The surface that this nanobody covers on its target, an N-acetyltransferase domain-containing protein from Deinococcus, consists of a strand near the N terminus, a loop and the adjoining helix. It offers exposed backbone, hydrophobic side chains and charges of both signs. All structures and binding effects described here are predicted by computation, and none has been measured in the laboratory.

Target sequence: MYVGFLASTQGGEVVAGAGLLVLEWGPSRGDPQPYRARVVNIWTHPDWRRQGLAREGVLACLDAARQRGVTRLSLGTTAAAQGLYASLGFRGSATEMTLVL

Starting nanobody: QVQLQESGGGLVQAGGSLRLSCAASGSTSGIRIMGWYRQAPGKQRELVAAINIEGDINYANSVKGRFTISRDNAANTVYLQMNSLKPEDTAVYYCNVLVRVREGLHIIYWGQGTQVTVSS

Predicted complex (target, then binder):
């Protein structure tokens, strides 16, 4: 399930976005609820940067995850964005692996 | 809908100070960020300062150390204290707010602007 978040001007110009992907993961040791979520598609129009729109997009994703009873979230980050996500409680992991087919 | 009322602009000599105010009314419970932009003739509108509901602040590099943004949450009002004003600060100053209107949608509202003129 995908939940999208937009910031727009009153004139309809979209200037920032965020997304939450809610996944059926199955229960795990210490966490019986079966869902996990991934924060995706965080972006801010260049002319609107530095006023905290990306932070608000992540916060909206966290609120939506909480409302759905999701307790575990992940995301991919750039080096430039790590400070933002760390400030919101995200912690790095060395155990994620990827494959391109 | 949110309405914004700006005040405090005017003419001031270089080195002087002004304090801008912007009061928000209407559906204000969803306000997440309040901020100030400015636009000089022939230039693009630029961020001056922004403050969120958690008190995190961002300033443009050109105003750091001279301008201070603050807010009164009870009054839904944001202020911009402008000290050590320079002729280059001459612009129309716009208040804006980011409002969460529902899940999945935030709307940005603008004030009408207030003129700040700094004479040399």
């Amino acid at each position: 399930m995908y939940v999208g978040f937009l910031a727009s001007t009153q004139g309809g110009e979209v200037v920032a976005g965020a997304g939450l992907l809610v996944l059926e993961w199955g229960p795990s040791r210490g966490d019986p609820q079966p869902y996990r979520a991934r924060v995706v598609n965080i972006w801010t129009h260049p002319d609107w940067r530095r006023q905290g729109l990306a932070r608000e997009g992540v916060l909206a994703c966290l609120d939506a995850a909480r409302q759905r009873g999701v307790t575990r979230l992940s995301l991919g980050t750039t080096a430039a964005a790590q400070g933002l996500y760390a400030s919101l409680g995200f912690r790095g992991s060395a155990t994620e692996m990827t494959l391109v087919l | 809908q949110v309405q914004l009322q700006e005040s405090g602009g005017g003419l001031v000599q270089a080195g002087g100070s002004l304090r801008l105010s912007c009061a928000a009314s209407g559906s204000t419970s969803g306000i997440r960020i309040m901020g100030w932009y400015r636009q000089a003739p022939g230039k693009q509108r630029e961020l001056v300062a922004a403050i969120n509901i958690e008190g995190d602040i961002n300033y443009a590099n050109s105003v750091k150390g001279r301008f201070t943004i603050s807010r009164d949450n009870a009054a839904n009002t944001v202020y911009l204290q402008m000290n050590s004003l320079k002729p280059e600060d001459t612009a129309v100053y716009y208040c804006n707010v980011l409002v969460r209107v529902r899940e999945g949608l935030h709307i940005i509202y603008w004030g009408q602007g207030t003129q700040v003129t700094v004479s040399s």

Residues are numbered sequentially along each chain, without an antibody numbering scheme. Each variant is built on and compared with the incumbent, the best design so far.

With N58L+Y59F, both in CDR2, predicted binding is weaker. The binder's Asn58 hydrogen-bonds to the backbone of target Arg50, which a leucine side chain cannot do, and Leu58 rests against target Gln51 instead. The binder's backbone bond from position 59 to Arg50 also goes, as does packing by its Leu47 and Ala50. The hold on the target loop appears to loosen, though neither replacement can be blamed alone.

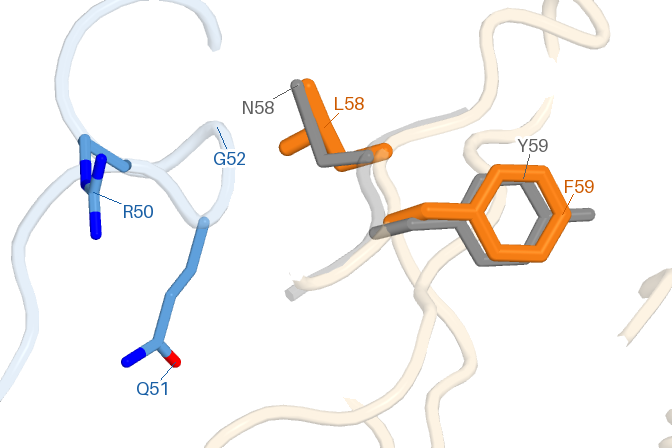
N58L+Y59F beside target Arg50, Gln51 and Gly52, with old side chains in gray, new ones in orange and target residues in blue. The close-ups each come from a single predicted structure, whose polar contacts are dashed; some don't hold up in repeat predictions, and the text doesn't count them.

E103F, in CDR3, is predicted to diminish binding. The binder's glutamate forms a salt bridge with target Arg68, whereas phenylalanine lies against target Val3, Phe5 and Ala64. The added hydrophobic contact apparently does not repay the lost charge pair.

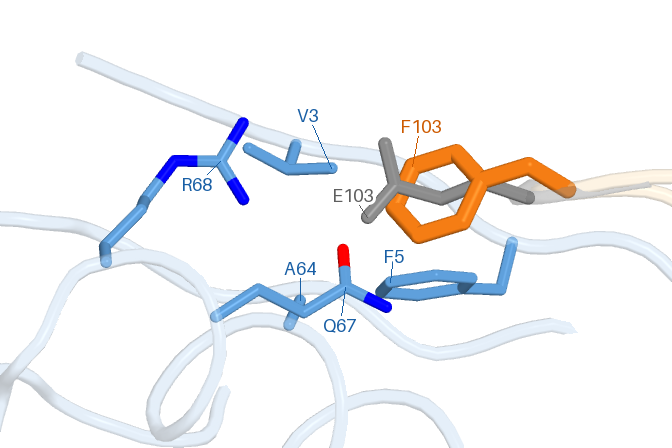
E103F with target Val3, Phe5, Ala64 and Arg68.

Y59S+L105F comes out behind in the prediction. In CDR3, Phe105 packs against target Leu6, which the leucine only grazes. In CDR2, however, Ser59 loses the backbone bond to target Arg50, and the binder's Leu47 and Ala50 give up contacts with the same loop. These losses may outweigh the gain, but the two effects are not separated.

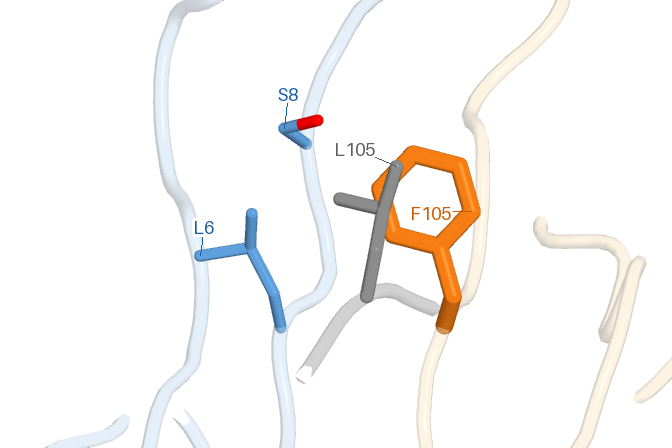
L105F next to target Leu6 and Ser8.

The CDR3 pair H106F+I108L is predicted to stabilize the complex and becomes the incumbent. The binder's His106 pairs its backbone with target Leu6 and Ser8 and touches Ala7. Phe106 keeps all of this and also reaches Glu56 and Ala60 on the target helix. Leu108 retains the isoleucine's contacts with target Ser8 and Trp48, adding a backbone bond to Gln10, while the binder's Arg45 and Leu105 gain packing. A hydrophobic ring bridging strand and helix is a plausible source of the benefit, although the credit here belongs to the pair.

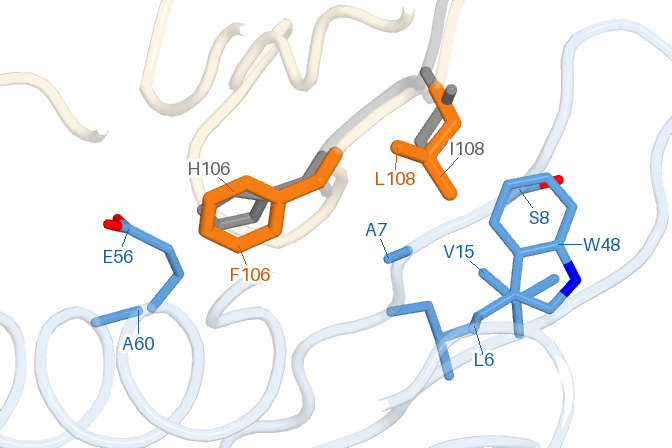
H106F+I108L among target Leu6, Ala7, Ser8, Trp48, Glu56 and Ala60.

Shortening a CDR1 side chain with I33V weakens predicted binding. Isoleucine covers target Gly52 and Glu56, but valine reaches only Glu56, and the salt bridge from binder Arg100 to target Asp63 disappears. Because glycine has no side chain, the binder probably has to supply the bulk that fills this spot.

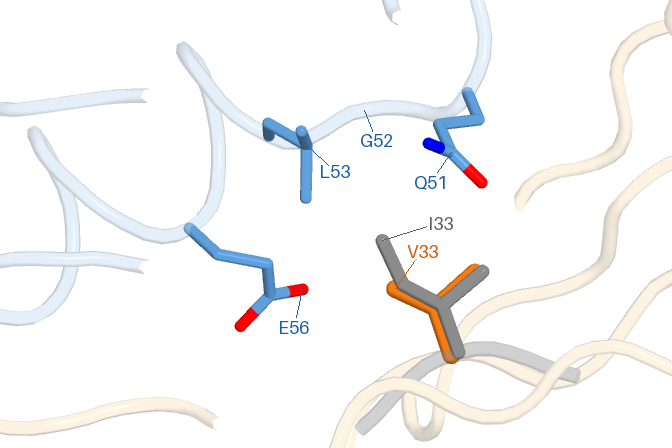
I33V facing target Gly52 and Glu56.

G104D, in CDR3, is predicted to boost binding and is carried forward. Glycine and aspartate make the same backbone bond to target Leu6, and the only new contact is between binder Ile107 and target Gln10. The contacts do not really explain the gain, though aspartate may restrain a loop that glycine leaves flexible.

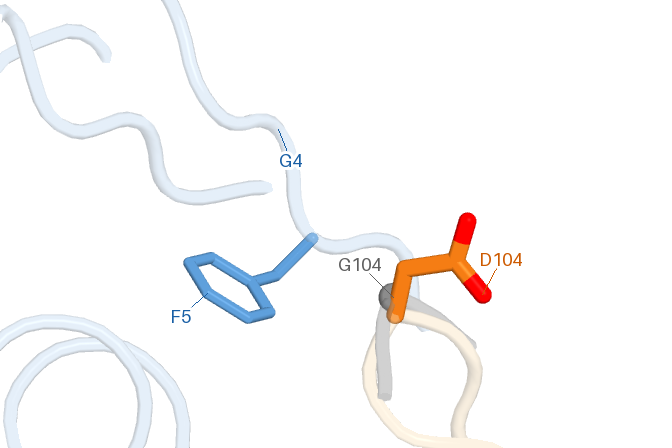
G104D near target Gly4 and Phe5.

L108A leaves predicted binding about the same, so the incumbent keeps its leucine. Alanine still bonds through its backbone to target Ser8 and still touches Trp48, suggesting that this CDR3 position needs little side-chain bulk.

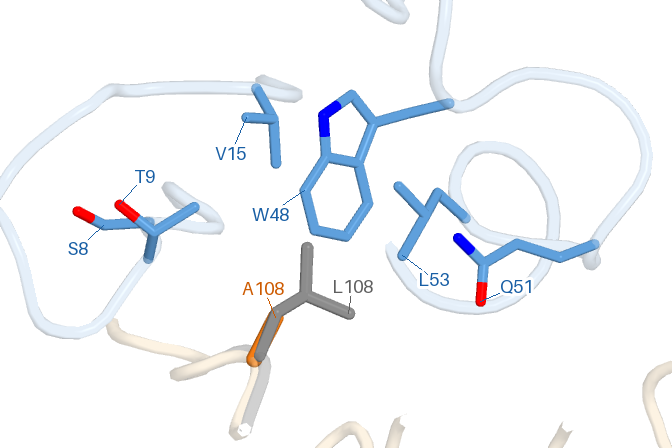
L108A with target Ser8, Val15, Trp48 and Leu53.

In CDR2, N52R is predicted to destabilize the complex. The binder's asparagine scarcely meets the target helix. Arginine reaches it and forms a salt bridge with target Glu56, but also brings positive charge against target Arg55, which loses its bridge to binder Glu54. Repulsion and the broken pair probably cost more than the new pair provides.

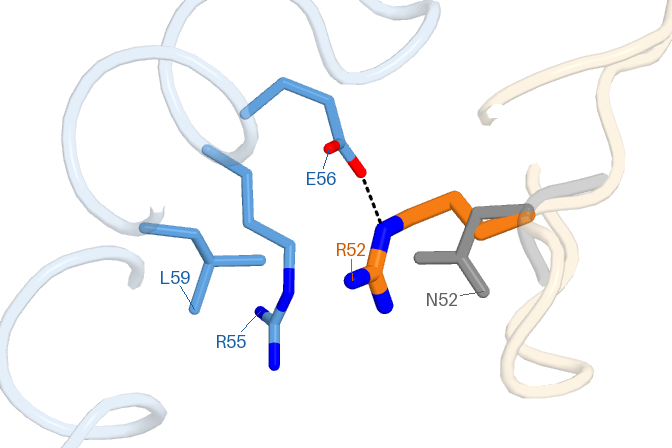
N52R beside target Arg55, Glu56 and Leu59.

Predicted binding is far weaker with R32P+R100I. The binder's Arg32, in CDR1, forms a salt bridge with target Glu56, and its Arg100, in CDR3, forms one with target Asp63. Proline keeps only packing on Glu56, isoleucine finds no lasting contact, and binder Phe106 loses touch with Glu56. The acidic side of the helix seems to need positive partners, though the share of each arginine is unresolved.

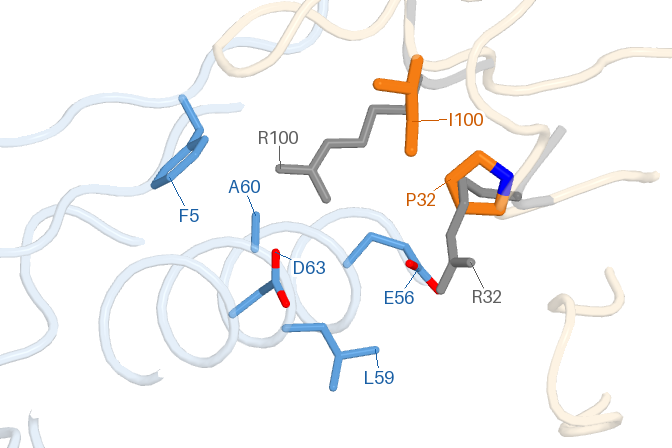
R32P+R100I with target Glu56, Leu59, Ala60 and Asp63.

N58D falls behind the incumbent in the prediction. Although an aspartate near target Arg50 might seem attractive, the binder's Asn58 bonds to that residue's backbone, and Asp58 merely brushes the loop. Like the earlier leucine, aspartate has no side-chain hydrogen-bond donor, which may be what this position requires.

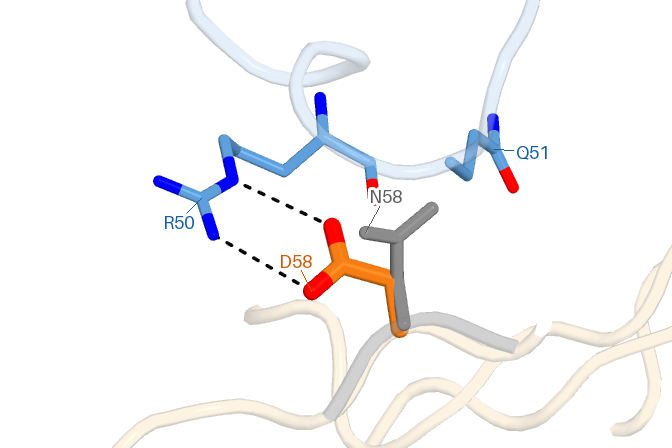
N58D at target Arg50 and Gln51.

D56T, in CDR2, makes no clear difference to predicted binding and is not kept. The binder's Asp56 forms a salt bridge with target Arg55, while threonine makes no steady contact. The bridge may be dispensable because binder Glu54 pairs with the same arginine.

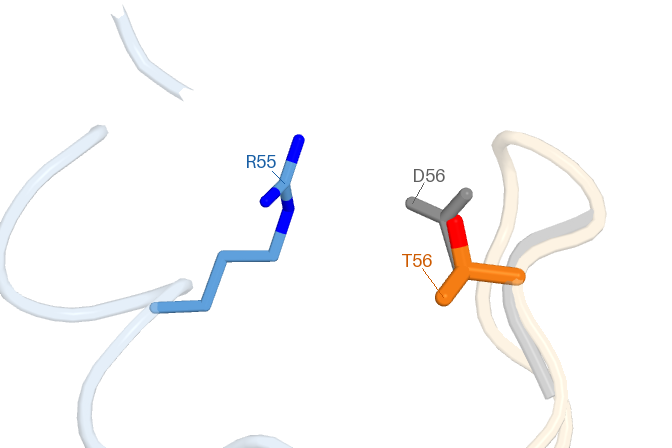
D56T opposite target Arg55.

F106L is predicted to diminish binding sharply. Leucine preserves the backbone bonds to target Leu6 and Ser8 and the contact with Ala7, but no longer reaches Glu56 or Ala60. Histidine also lacks these helix contacts, so the result supports phenylalanine as a main contributor to the earlier gain. Hydrophobicity without sufficient reach appears inadequate.

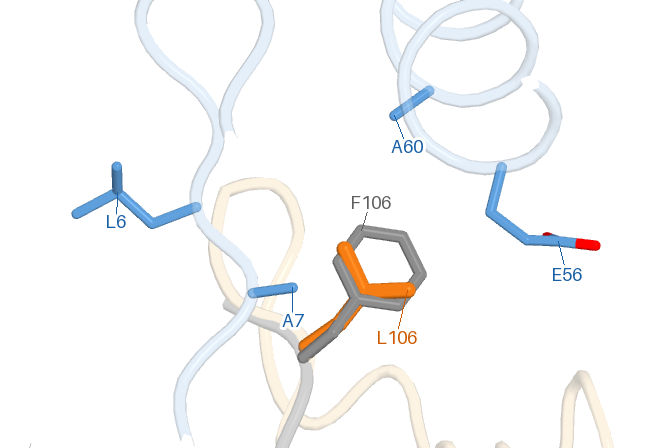
F106L between target Leu6, Ala7, Glu56 and Ala60.

D56E comes out level in the prediction, and the binder's aspartate stays. The longer glutamate maintains the salt bridge to target Arg55. Since lengthening the acid and removing it both change little, this position appears permissive.

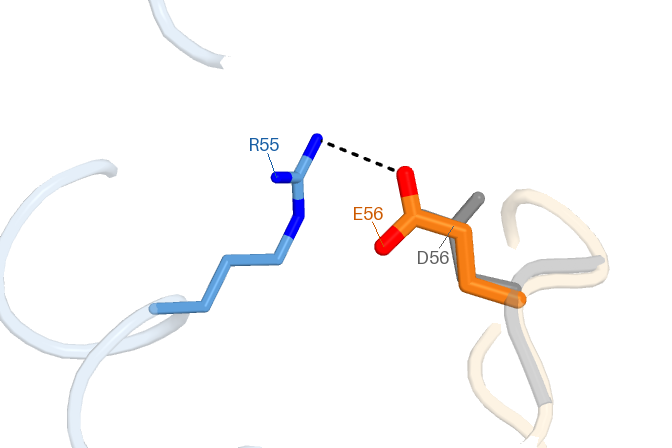
D56E opposite target Arg55.

With L98I, in CDR3, predicted binding is essentially unchanged, and the incumbent stands. Both isomers pack against target Leu53, but isoleucine exchanges contact with target Glu56 for Gln51. Binder Leu108 gains packing on target Ala7 and Val15 while binder Ile107 loses Gln10, in what looks like an even trade.

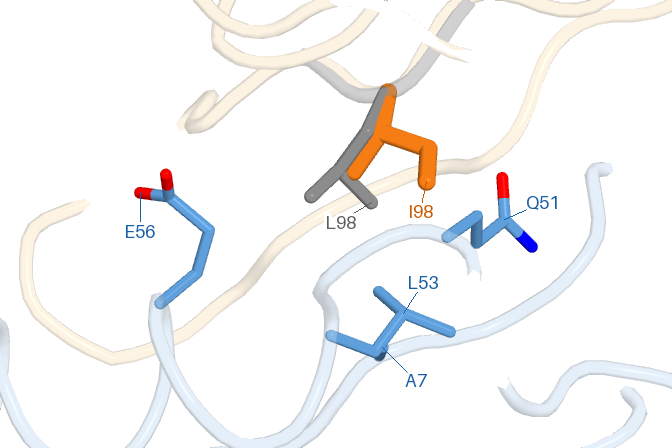
L98I with target Ala7, Gln51, Leu53 and Glu56.

I33T comes out far behind in the prediction. Threonine gives up the isoleucine's packing on target Gly52 and Glu56, making only glancing contact, and the bridge from binder Arg100 to target Asp63 is again lost. Threonine is about the size of valine but polar, so its larger penalty suggests that both length and hydrophobicity matter here.

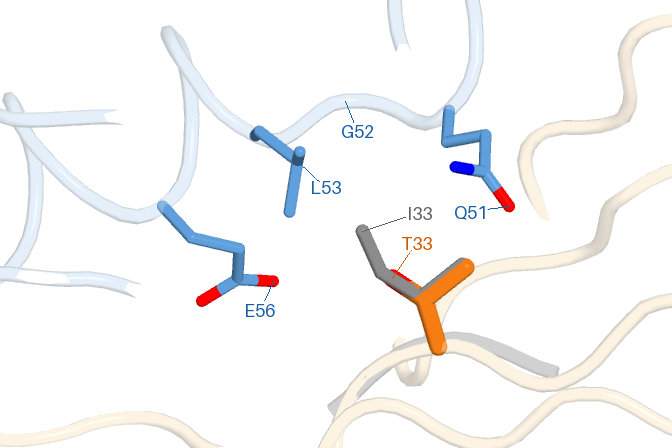
I33T facing target Gln51, Gly52 and Glu56.

N52G+L105K has little effect on predicted binding and is not adopted. Binder Gly52 gives up the asparagine's marginal contacts, and Lys105 only skims target Leu6, against which the leucine packs. Smaller shifts occur along the target helix. Neither original side chain seems essential, although opposing effects could cancel.

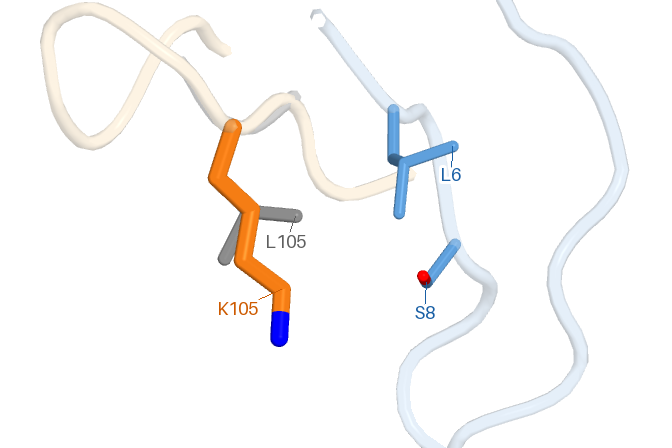
L105K next to target Leu6 and Ser8.

R32Y is predicted to destabilize the complex greatly. Tyrosine packs against target Leu53 and Glu56 and hydrogen-bonds to the latter, but cannot reproduce the arginine's salt bridge. The nanobody shifts on the target, its Ile33 leaving Gly52 and Glu56 and its Tyr37 losing a hydrogen bond to Gln51. Together with the proline variant, this suggests that Arg32 helps fix the binder's position.

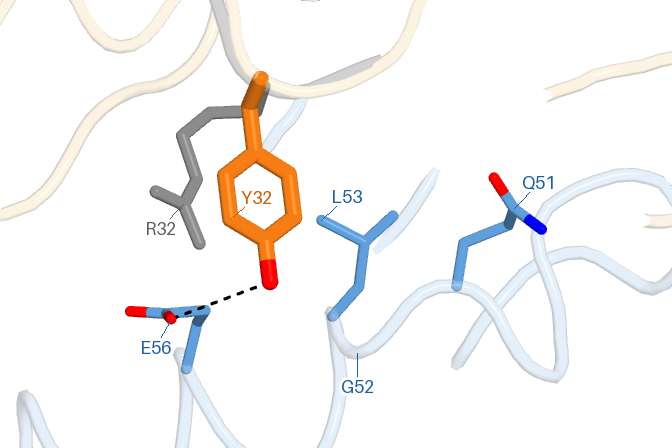
R32Y with target Gln51, Gly52, Leu53 and Glu56, the old binder laid onto the new pose.

A50P, in CDR2, comes out ahead in the prediction and becomes the incumbent. Alanine and proline both pack against target Gln51, so the contacts offer no explanation. The proline ring may fit more closely or stiffen the binder's backbone.

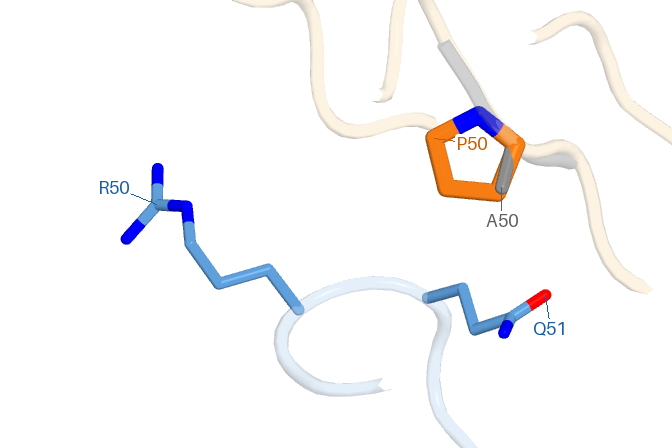
A50P against target Arg50 and Gln51.

With L108K, predicted binding is weaker. Lysine retains the contacts with target Ser8 and Trp48 and adds a hydrogen bond to Gln51, but binder Tyr37 no longer packs on that glutamine. Given that alanine is tolerated, the likely problem is a long, charged side chain intruding on hydrophobic surroundings.

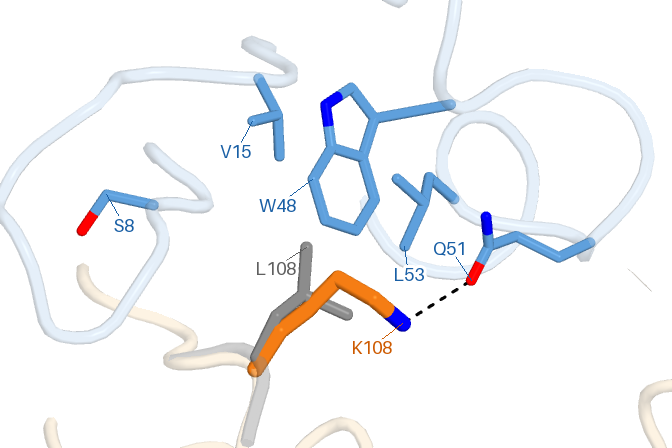
L108K among target Ser8, Val15, Trp48, Gln51 and Leu53.

The best design overall carries A50P+G104D+H106F+I108L. It comes out far ahead of the starting nanobody in the prediction, and its interface is modelled with confidence.

Final nanobody: QVQLQESGGGLVQAGGSLRLSCAASGSTSGIRIMGWYRQAPGKQRELVAPINIEGDINYANSVKGRFTISRDNAANTVYLQMNSLKPEDTAVYYCNVLVRVREDLFILYWGQGTQVTVSS

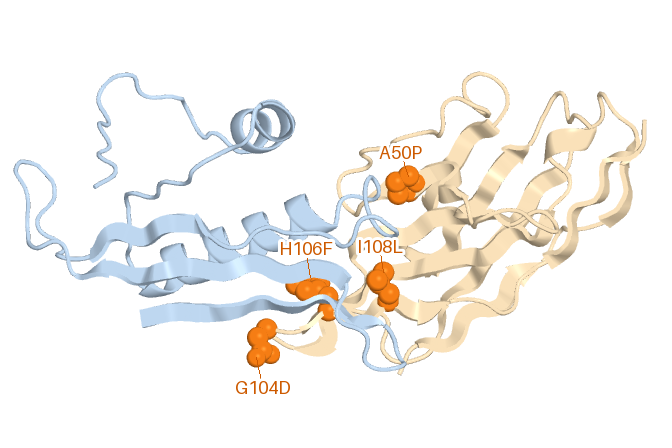
The whole final complex, with the target in pale blue, the binder in pale orange and side chains that differ from the start as orange spheres.

Against this target, the predictions favor a CDR3 whose backbone pairs with target Leu6 and Ser8 through binder positions 104, 106 and 108. Position 106 does best with a phenylalanine that spans strand and helix, position 104 prefers aspartate to glycine, and position 108 accepts a small or medium nonpolar side chain beside target Trp48. On the helix, they favor binder Arg32 paired with target Glu56, a full-length hydrophobic Ile33 over target Gly52 and, less certainly, binder Arg100 paired with target Asp63. At the target's Arg50–Gln51 loop, they favor the hydrogen-bonding binder Asn58 and a proline at binder position 50. Binder positions 56 and 98 tolerate the replacements tried.

The predictions disfavor shortening binder residues 33 or 106, placing positive charge beside target Arg55 or at binder position 108, and exchanging the charge at binder position 32 or 103 for an aromatic ring.